Student: What surface does this minibinder cover on its target, a RusA family crossover junction endodeoxyribonuclease from Lactobacillales?

Target: MEIKIVIPGQPIQQERPRSRIVQAKGKAPFVSVYDSKRSKDNKAFIASCAVQVKPDVPLDCDLEVEVIFYRELLKSFSKKKTEQALAGQLRPNTKPDIDNYVKAVFDGINGIIWKDDARVVDLKTSKYYSDKPRTEVIVRTIESQQEKLF

Starting binder: QNIKEQAEKMMRILEEAARQGLTLDEALELARQQGLAEYMINAFRRWRKWLKDNPELAGLRQQ

This is the structural model for those sequences.
Amino acid sequence: MEIKIVIPGQPIQQERPRSRIVQAKGKAPFVSVYDSKRSKDNKAFIASCAVQVKPDVPLDCDLEVEVIFYRELLKSFSKKKTEQALAGQLRPNTKPDIDNYVKAVFDGINGIIWKDDARVVDLKTSKYYSDKPRTEVIVRTIESQQEKLF
Amino acid sequence: QNIKEQAEKMMRILEEAARQGLTLDEALELARQQGLAEYMINAFRRWRKWLKDNPELAGLRQQ
């Protein structure tokens, strides 16, 4: 089984969570951890993309996932660099780091496409340039090799 | 205010609106009237606009 999710727009990394000290009367203070506004809005957009292709029940089996990030071309690129970028010969090698992109995607998909990120047992991810910046997520179910013995 | 719950509710509204022959704008207004947050309505409007601008990708989710 295969599900493909397309998330339009320039990929956005997961930003560091923010924190605030919260204290209720008569209780010890605690640290409340929360997402930045940008990360929260991005999570909502990713979720809106995911629900449009979600299975009837979130997948609860071993999964193989591929995540491909397409970053927008830079206006500073020469014509030659633009051609190299579109051919996949010039790749994004600056911040944001690819693992932070993946975190944002998984945070938005978790509980919608699959039950839990822990079910992802194979992950492949890549960064490219494109004239149509987007993220593509391909989710494939893995037939279990650990069949139950009775 | 759970994002996943709002996104799922939006999909149910859009599916019912499609059965009734409503336009996307009519469906999104119905969603607003049923209490969905503006950030969720805007997320779906942005997605729909992108598909309209990229018709070669429109079939990726439907099949």
């Amino acid at each position: 089984m295969e599900i493909k999710i397309v998330i339009p727009g320039q990929p956005i990394q997961q930003e560091r969570p923010r924190s605030r000290i919260v204290q209720a009367k008569g209780k010890a203070p605690f640290v409340s951890v929360y997402d930045s506004k940008r990360s929260k809005d991005n999570k909502a957009f990713i979720a809106s993309c995911a629900v449009q292709v979600k299975p009837d029940v979130p997948l609860d089996c071993d999964l193989e996932v591929e995540v491909i990030f397409y970053r927008e071309l830079l206006k500073s690129f020469s014509k030659k660099k633009t051609e190299q970028a579109l051919a996949g010969q010039l790749r994004p090698n600056t911040k944001p780091d690819i693992d932070n992109y993946v975190k944002a995607v998984f945070d938005g998909i978790n509980g919608i496409i699959w039950k839990d990120d822990a079910r992802v047992v194979d992950l492949k991810t890549s960064k490219y340039y494109s004239d149509k910046p987007r993220t593509e997520v391909i989710v494939r179910t893995i037939e279990s090799q650990q069949e139950k013995l009775f | 205010q759970n994002i996943k719950e709002q996104a799922e509710k939006m999909m149910r509204i859009l599916e019912e609106a499609a059965r009734q022959g409503l336009t996307l704008d009519e469906a999104l207004e119905l969603a607003r009237q049923q209490g969905l947050a503006e950030y969720m309505i805007n997320a779906f409007r942005r997605w729909r606009k992108w598909l309209k601008d990229n018709p070669e990708l429109a079939g990726l989710r439907q099949q």

Tutor: It covers one face of a target helix, roughly K40 to V53, along with the neighboring strand around V6 and nearby loops. All structures and binding outcomes here are computed, with no experimental measurements.

Student: What happens with K4R/W47L in the binder?

Tutor: By the model, it is more likely to bind, and becomes the best design so far. In binder helix 1, R4 hydrogen bonds to the backbone of target G111, where lysine reached N110. In helix 3, L47 keeps tryptophan's contacts with target P8, C49 and Q52 and adds F45. Leucine may fit this largely nonpolar patch better, but neither substitution can be credited alone.

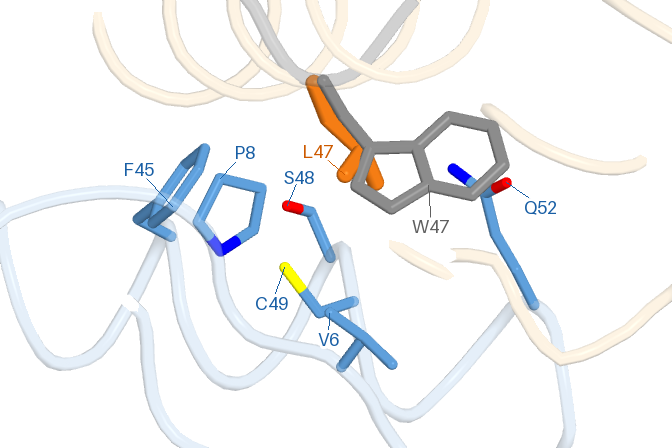
W47L beside target P8, F45, C49 and Q52, with the old side chain gray, the new one orange and target residues blue. These views use one predicted model apiece and draw its polar contacts as dashes; the text goes by what most predictions agree on, which may be fewer bonds.

Student: How does A7N fare?

Tutor: It is less likely to bind, and the model cannot place it reliably. Alanine in helix 1 rests against target V51, a spot that may be too tight and nonpolar for an amide.

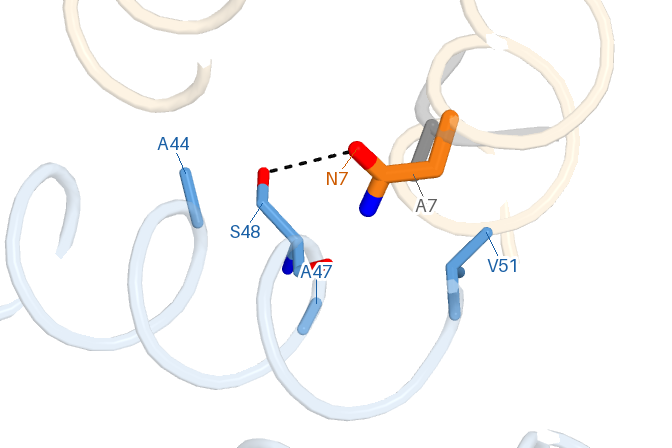
A7N near target A47 and V51.

Student: And R61F?

Tutor: This candidate is predicted to be more likely to bind, so it carries forward. In the preceding design, the arginine in the binder's tail has no stable contact. Phenylalanine lies against target I5, V6, C49, Q52 and V53, and binder Q62 gains a backbone hydrogen bond with target K4. The ring probably anchors the tail between the target's strand and helix.

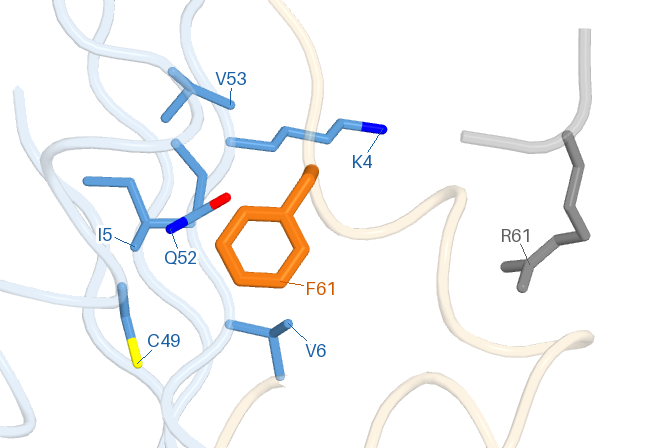
R61F near target I5, V6, C49, Q52 and V53, with the old binder overlaid on the new pose.

Student: What about I3L/F44M?

Tutor: The model finds it far less likely to bind and settles on no dependable arrangement. I3 in helix 1 normally touches target K43 and A44, while F44 in helix 3 covers target S48 and V51. Both replacements are hydrophobic, so shape may matter, though either could be responsible.

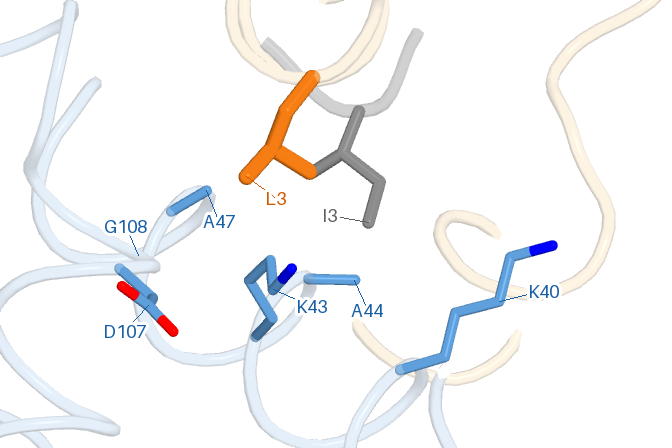
I3L near target K43, A44 and A47.

Student: What does R46L do?

Tutor: It makes binding less likely, by the model. Leucine in helix 3 still touches target F45, but binder N54 loses its hydrogen bond to target K132, and binder W50 leaves target V6. Arginine's length and polar tip may help seat the helix.

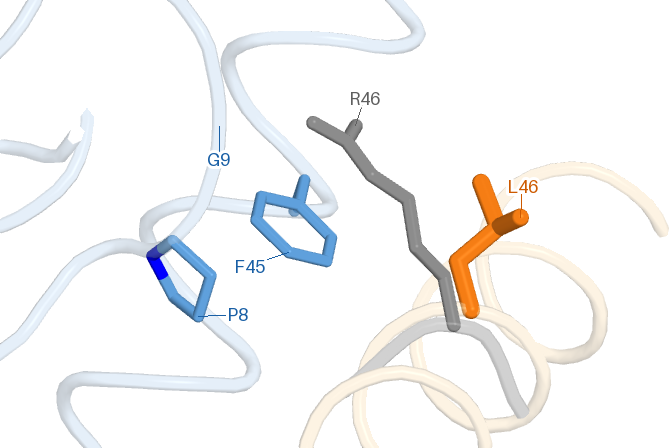
R46L beside target P8 and F45.

Student: How about F61L?

Tutor: Binding becomes far less likely in the prediction. Leucine retains target V6 and V53 but misses I5, C49 and Q52, and the tail's backbone bond to target K4 disappears. A smaller, purely nonpolar side chain apparently cannot span this site.

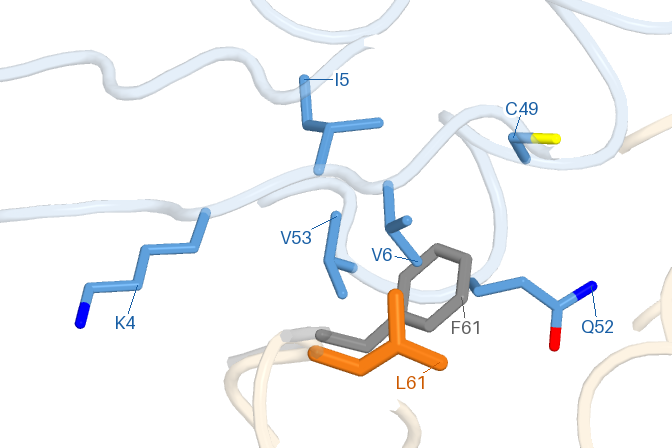
F61L among target I5, V6, C49, Q52 and V53.

Student: What comes of R48Q?

Tutor: That candidate is less likely to bind, by the model. Either side chain in helix 3 only grazes target Q52, so direct contact explains little. The losses appear in the binder's tail, where F61 leaves target C49 and Q62 loses its backbone bond.

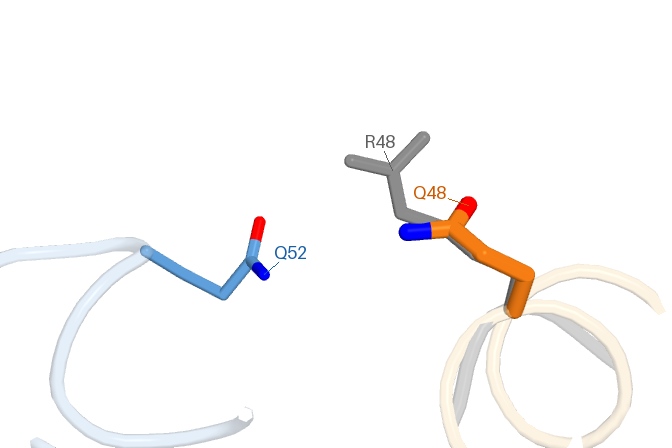
R48Q near target Q52.

Student: And I3M?

Tutor: The model rates it about as likely to bind, so isoleucine stays. Methionine keeps target K43 and A44 and also reaches K40, while contacts elsewhere slip, including binder W50 with target V6. This spot seems to accept a flexible hydrophobic chain without rewarding it.

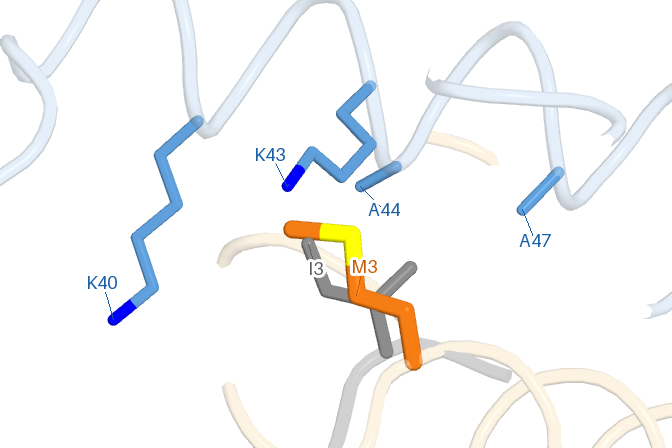
I3M beside target K40, K43 and A44.

Student: What is the result for I3E/L47H?

Tutor: It is predicted to be far less likely to bind. The binder shifts, with E3 keeping only target K43, and H47 touching target F45 instead of P8, C49 and Q52. Polar groups may suit these packing sites poorly, but their effects cannot be separated.

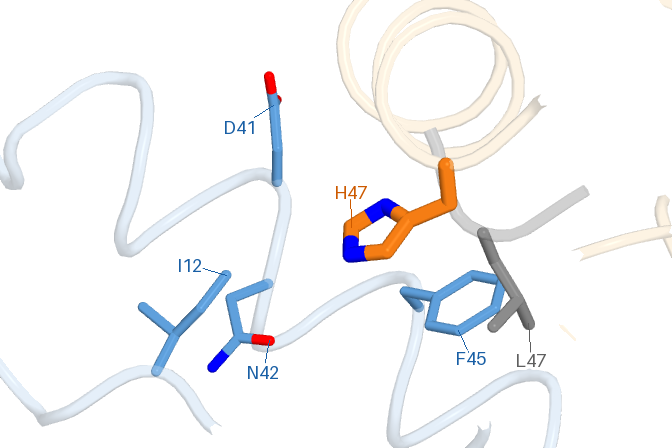
L47H near target D41 and F45, with the old binder overlaid on the new pose.

Student: Where does L60D land?

Tutor: It comes out less likely to bind in the model. Leucine in helix 4 lies against target V6 and E136, whereas aspartate holds no lasting contact, and binder Q62 lets go of target K4. A negative charge plausibly suits neither a valine nor a glutamate neighbor.

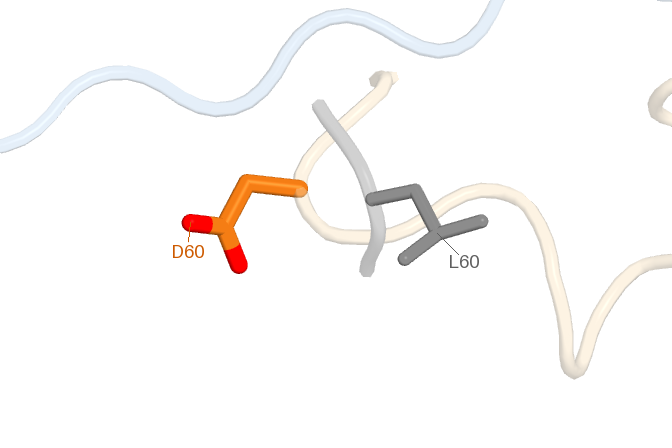
L60D, with the old binder overlaid on the new pose and no target residue close enough to draw.

Student: What about L60A?

Tutor: By the model, it too is less likely to bind. Alanine touches target K4 and V6 but loses E136, and binder Q62 again detaches. Charge therefore cannot be the whole explanation, and leucine's nonpolar bulk probably helps position the tail.

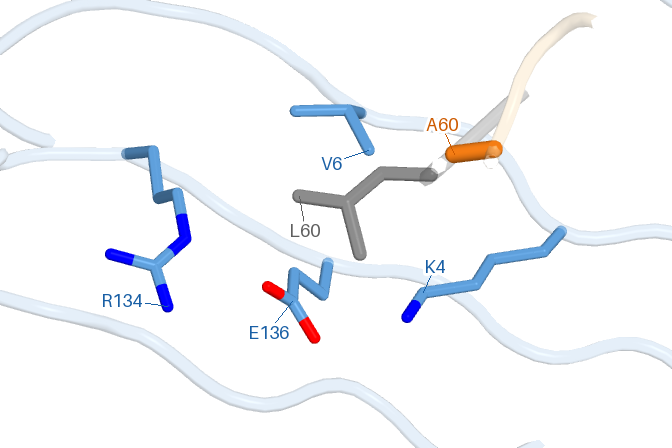
L60A near target K4, V6 and E136.

Student: How does A43Q/L47Q do?

Tutor: It is far less likely to bind, by the model, and its placement is uncertain. Binder A43 normally sits against target F45, and L47 against target P8, C49 and Q52. Amides on this face of helix 3 may crowd it or lack hydrogen bond partners, though neither substitution is isolated.

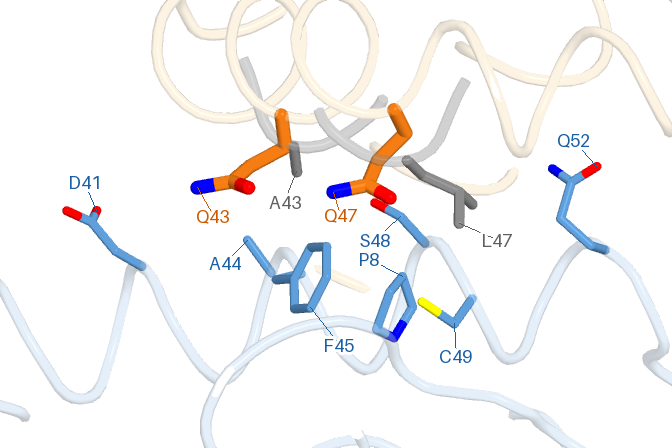
A43Q/L47Q near target P8, F45, C49 and Q52.

Student: And E8Y/F61Q?

Tutor: The predicted likelihood of binding is about the same, and neither substitution is kept. In helix 1, Y8 retains glutamate's contact with target K54 and adds a hydrogen bond to the G111 backbone. Q61 gives up some of the ring's packing but hydrogen bonds to the backbone of target V6 and C49. Those bonds may replace the packing, or tyrosine may offset a loss.

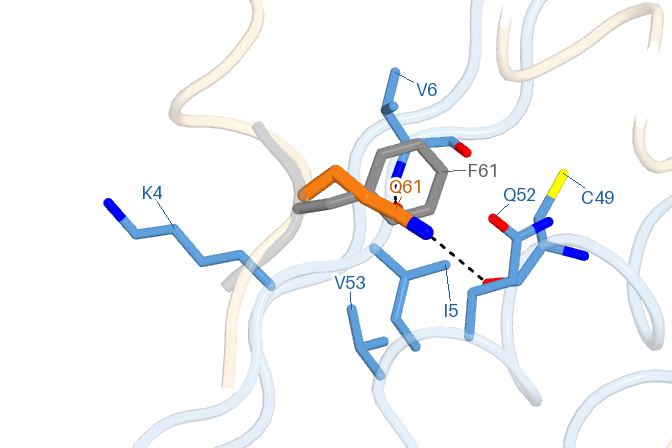
F61Q beside target V6, C49 and V53.

Student: What happens with E8F/Q62M?

Tutor: It is neither more nor less likely to bind, by the model, so it is set aside. F8 extends beyond target K54 to V51 and I112, while M62 loses glutamine's packing and backbone bond with target K4. A gain and a loss may cancel, or both may matter little.

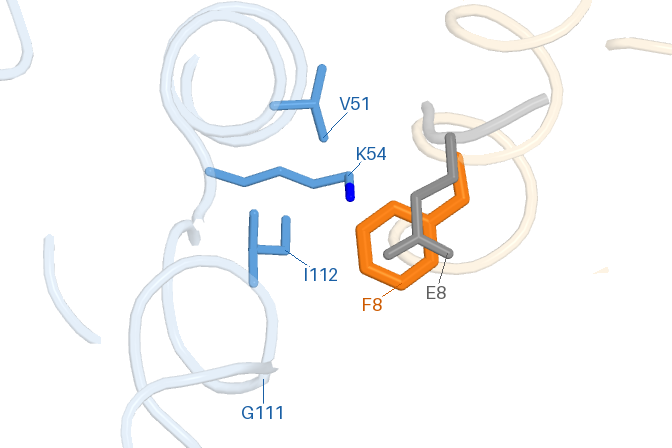
E8F near target V51, K54 and I112.

Student: How about Q63A?

Tutor: The model makes this candidate far more likely to bind, and it becomes the best design so far. At the binder's very end, alanine still touches target V53 but gives up glutamine's hydrogen bonds to the V53 and K54 backbone. Binder Q62 gains one to target E2. A small final residue may let the tail settle better, although these contacts hardly explain so large a change.

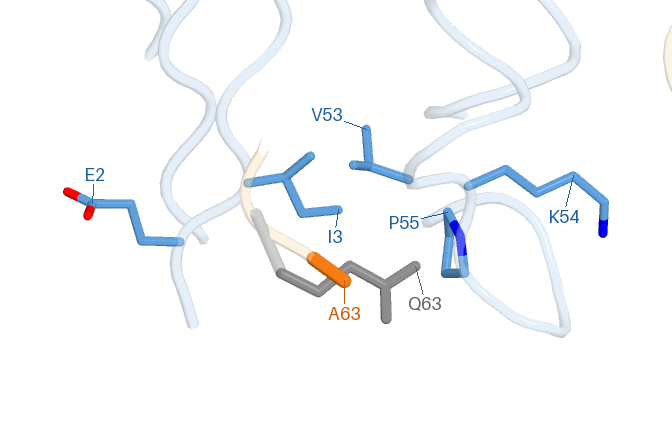
Q63A near target E2, V53 and K54.

Student: What does Q20R/E38Q give?

Tutor: A design far less likely to bind, by the model. These positions, in helices 1 and 3, have no consistent target contact before or after, so the interface offers no explanation. Together the substitutions make the binder more positive, which might disfavor a lysine-rich target surface or disturb its own fold.

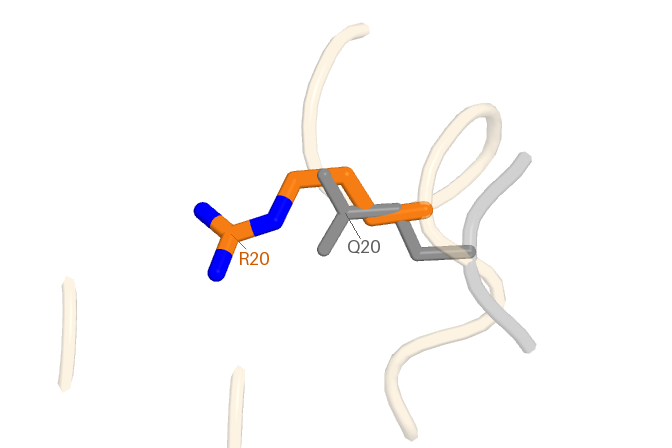
Q20R, with no target residue close enough to draw.

Student: And R4P?

Tutor: Predicted binding is less likely. Proline still touches target G111 and I112, but binder R46 loses a hydrogen bond to the target P8 backbone, and binder W50 and L60 lose packing. Proline's rigid ring may alter the start of helix 1 and shift how the binder sits.

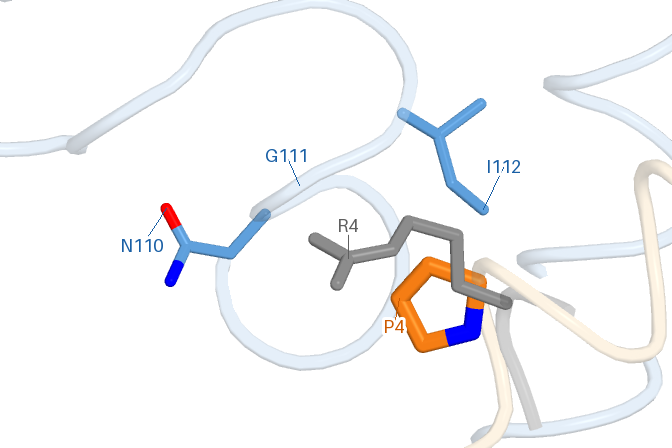
R4P beside target G111 and I112.

Student: How does L57Y turn out?

Tutor: It is far less likely to bind, according to the model. Leucine in helix 4 touches target K132, whereas tyrosine reaches target V6 and R134 and hydrogen bonds to the latter. Meanwhile, binder F61 loses target I5 and C49, and binder L60 loses target E136. The larger ring may win its own contacts by displacing more useful ones.

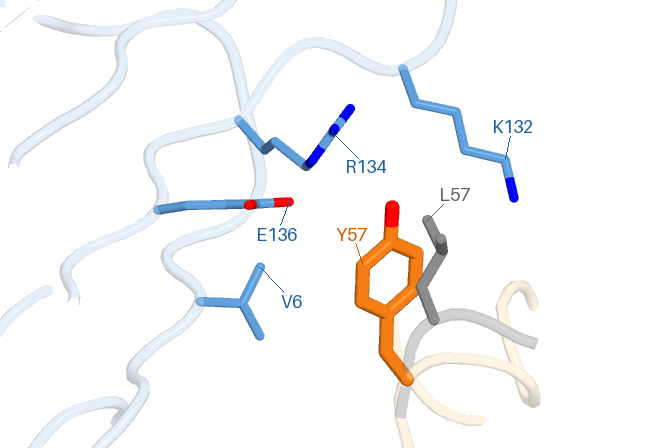
L57Y near target V6, K132 and R134.

Student: What about E15R?

Tutor: The model judges it less likely to bind. Neither side chain in helix 1 keeps hold of the target, yet binder L47 shifts from target Q52 toward F45 and S48, and R46 loses its bond to target P8. Added positive charge may matter again, but the cause is unclear.

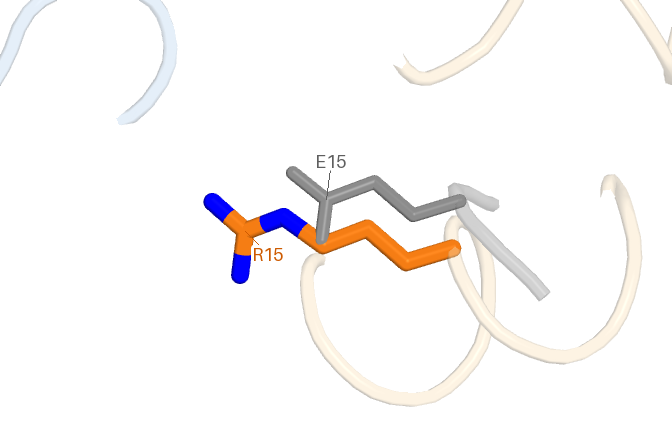
E15R, with no target residue close enough to draw.

Student: Which design is best overall?

Tutor: The one carrying K4R/W47L/R61F/Q63A, which the model finds far more likely to bind than the start, with a confidently predicted interface.

Final binder: QNIREQAEKMMRILEEAARQGLTLDEALELARQQGLAEYMINAFRRLRKWLKDNPELAGLFQA

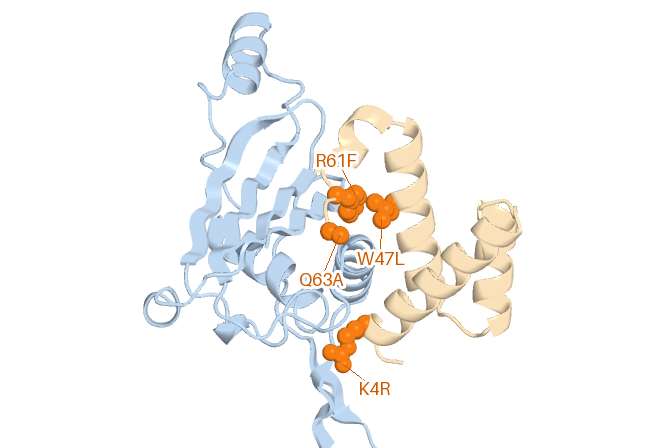
The final complex, with the target pale blue, the binder pale orange and side chains that differ from the start as orange spheres.

Student: So what does this target want from a binder?

Tutor: The predictions favor a largely nonpolar face against its helix. On the binder, that means isoleucine or methionine at 3, a small alanine at 7, and the packing of M11, A43, F44 and L47, with W50 covering target V6 and P8. At the edges, they favor keeping arginine at 4, 46 and 48, while binder N54 and E56 pair with target K132.

Toward the tail, they favor leucine at 57 and 60, phenylalanine at 61 between the target's strand and helix, and alanine at 63. Glutamine at 61 holds level only in a candidate that also carries E8Y.

They disfavor polar substitutions in the central helical face, proline at 4, tyrosine at 57, small or acidic residues at 60 and leucine at 61. More tentatively, they also disfavor extra positive charge away from the interface.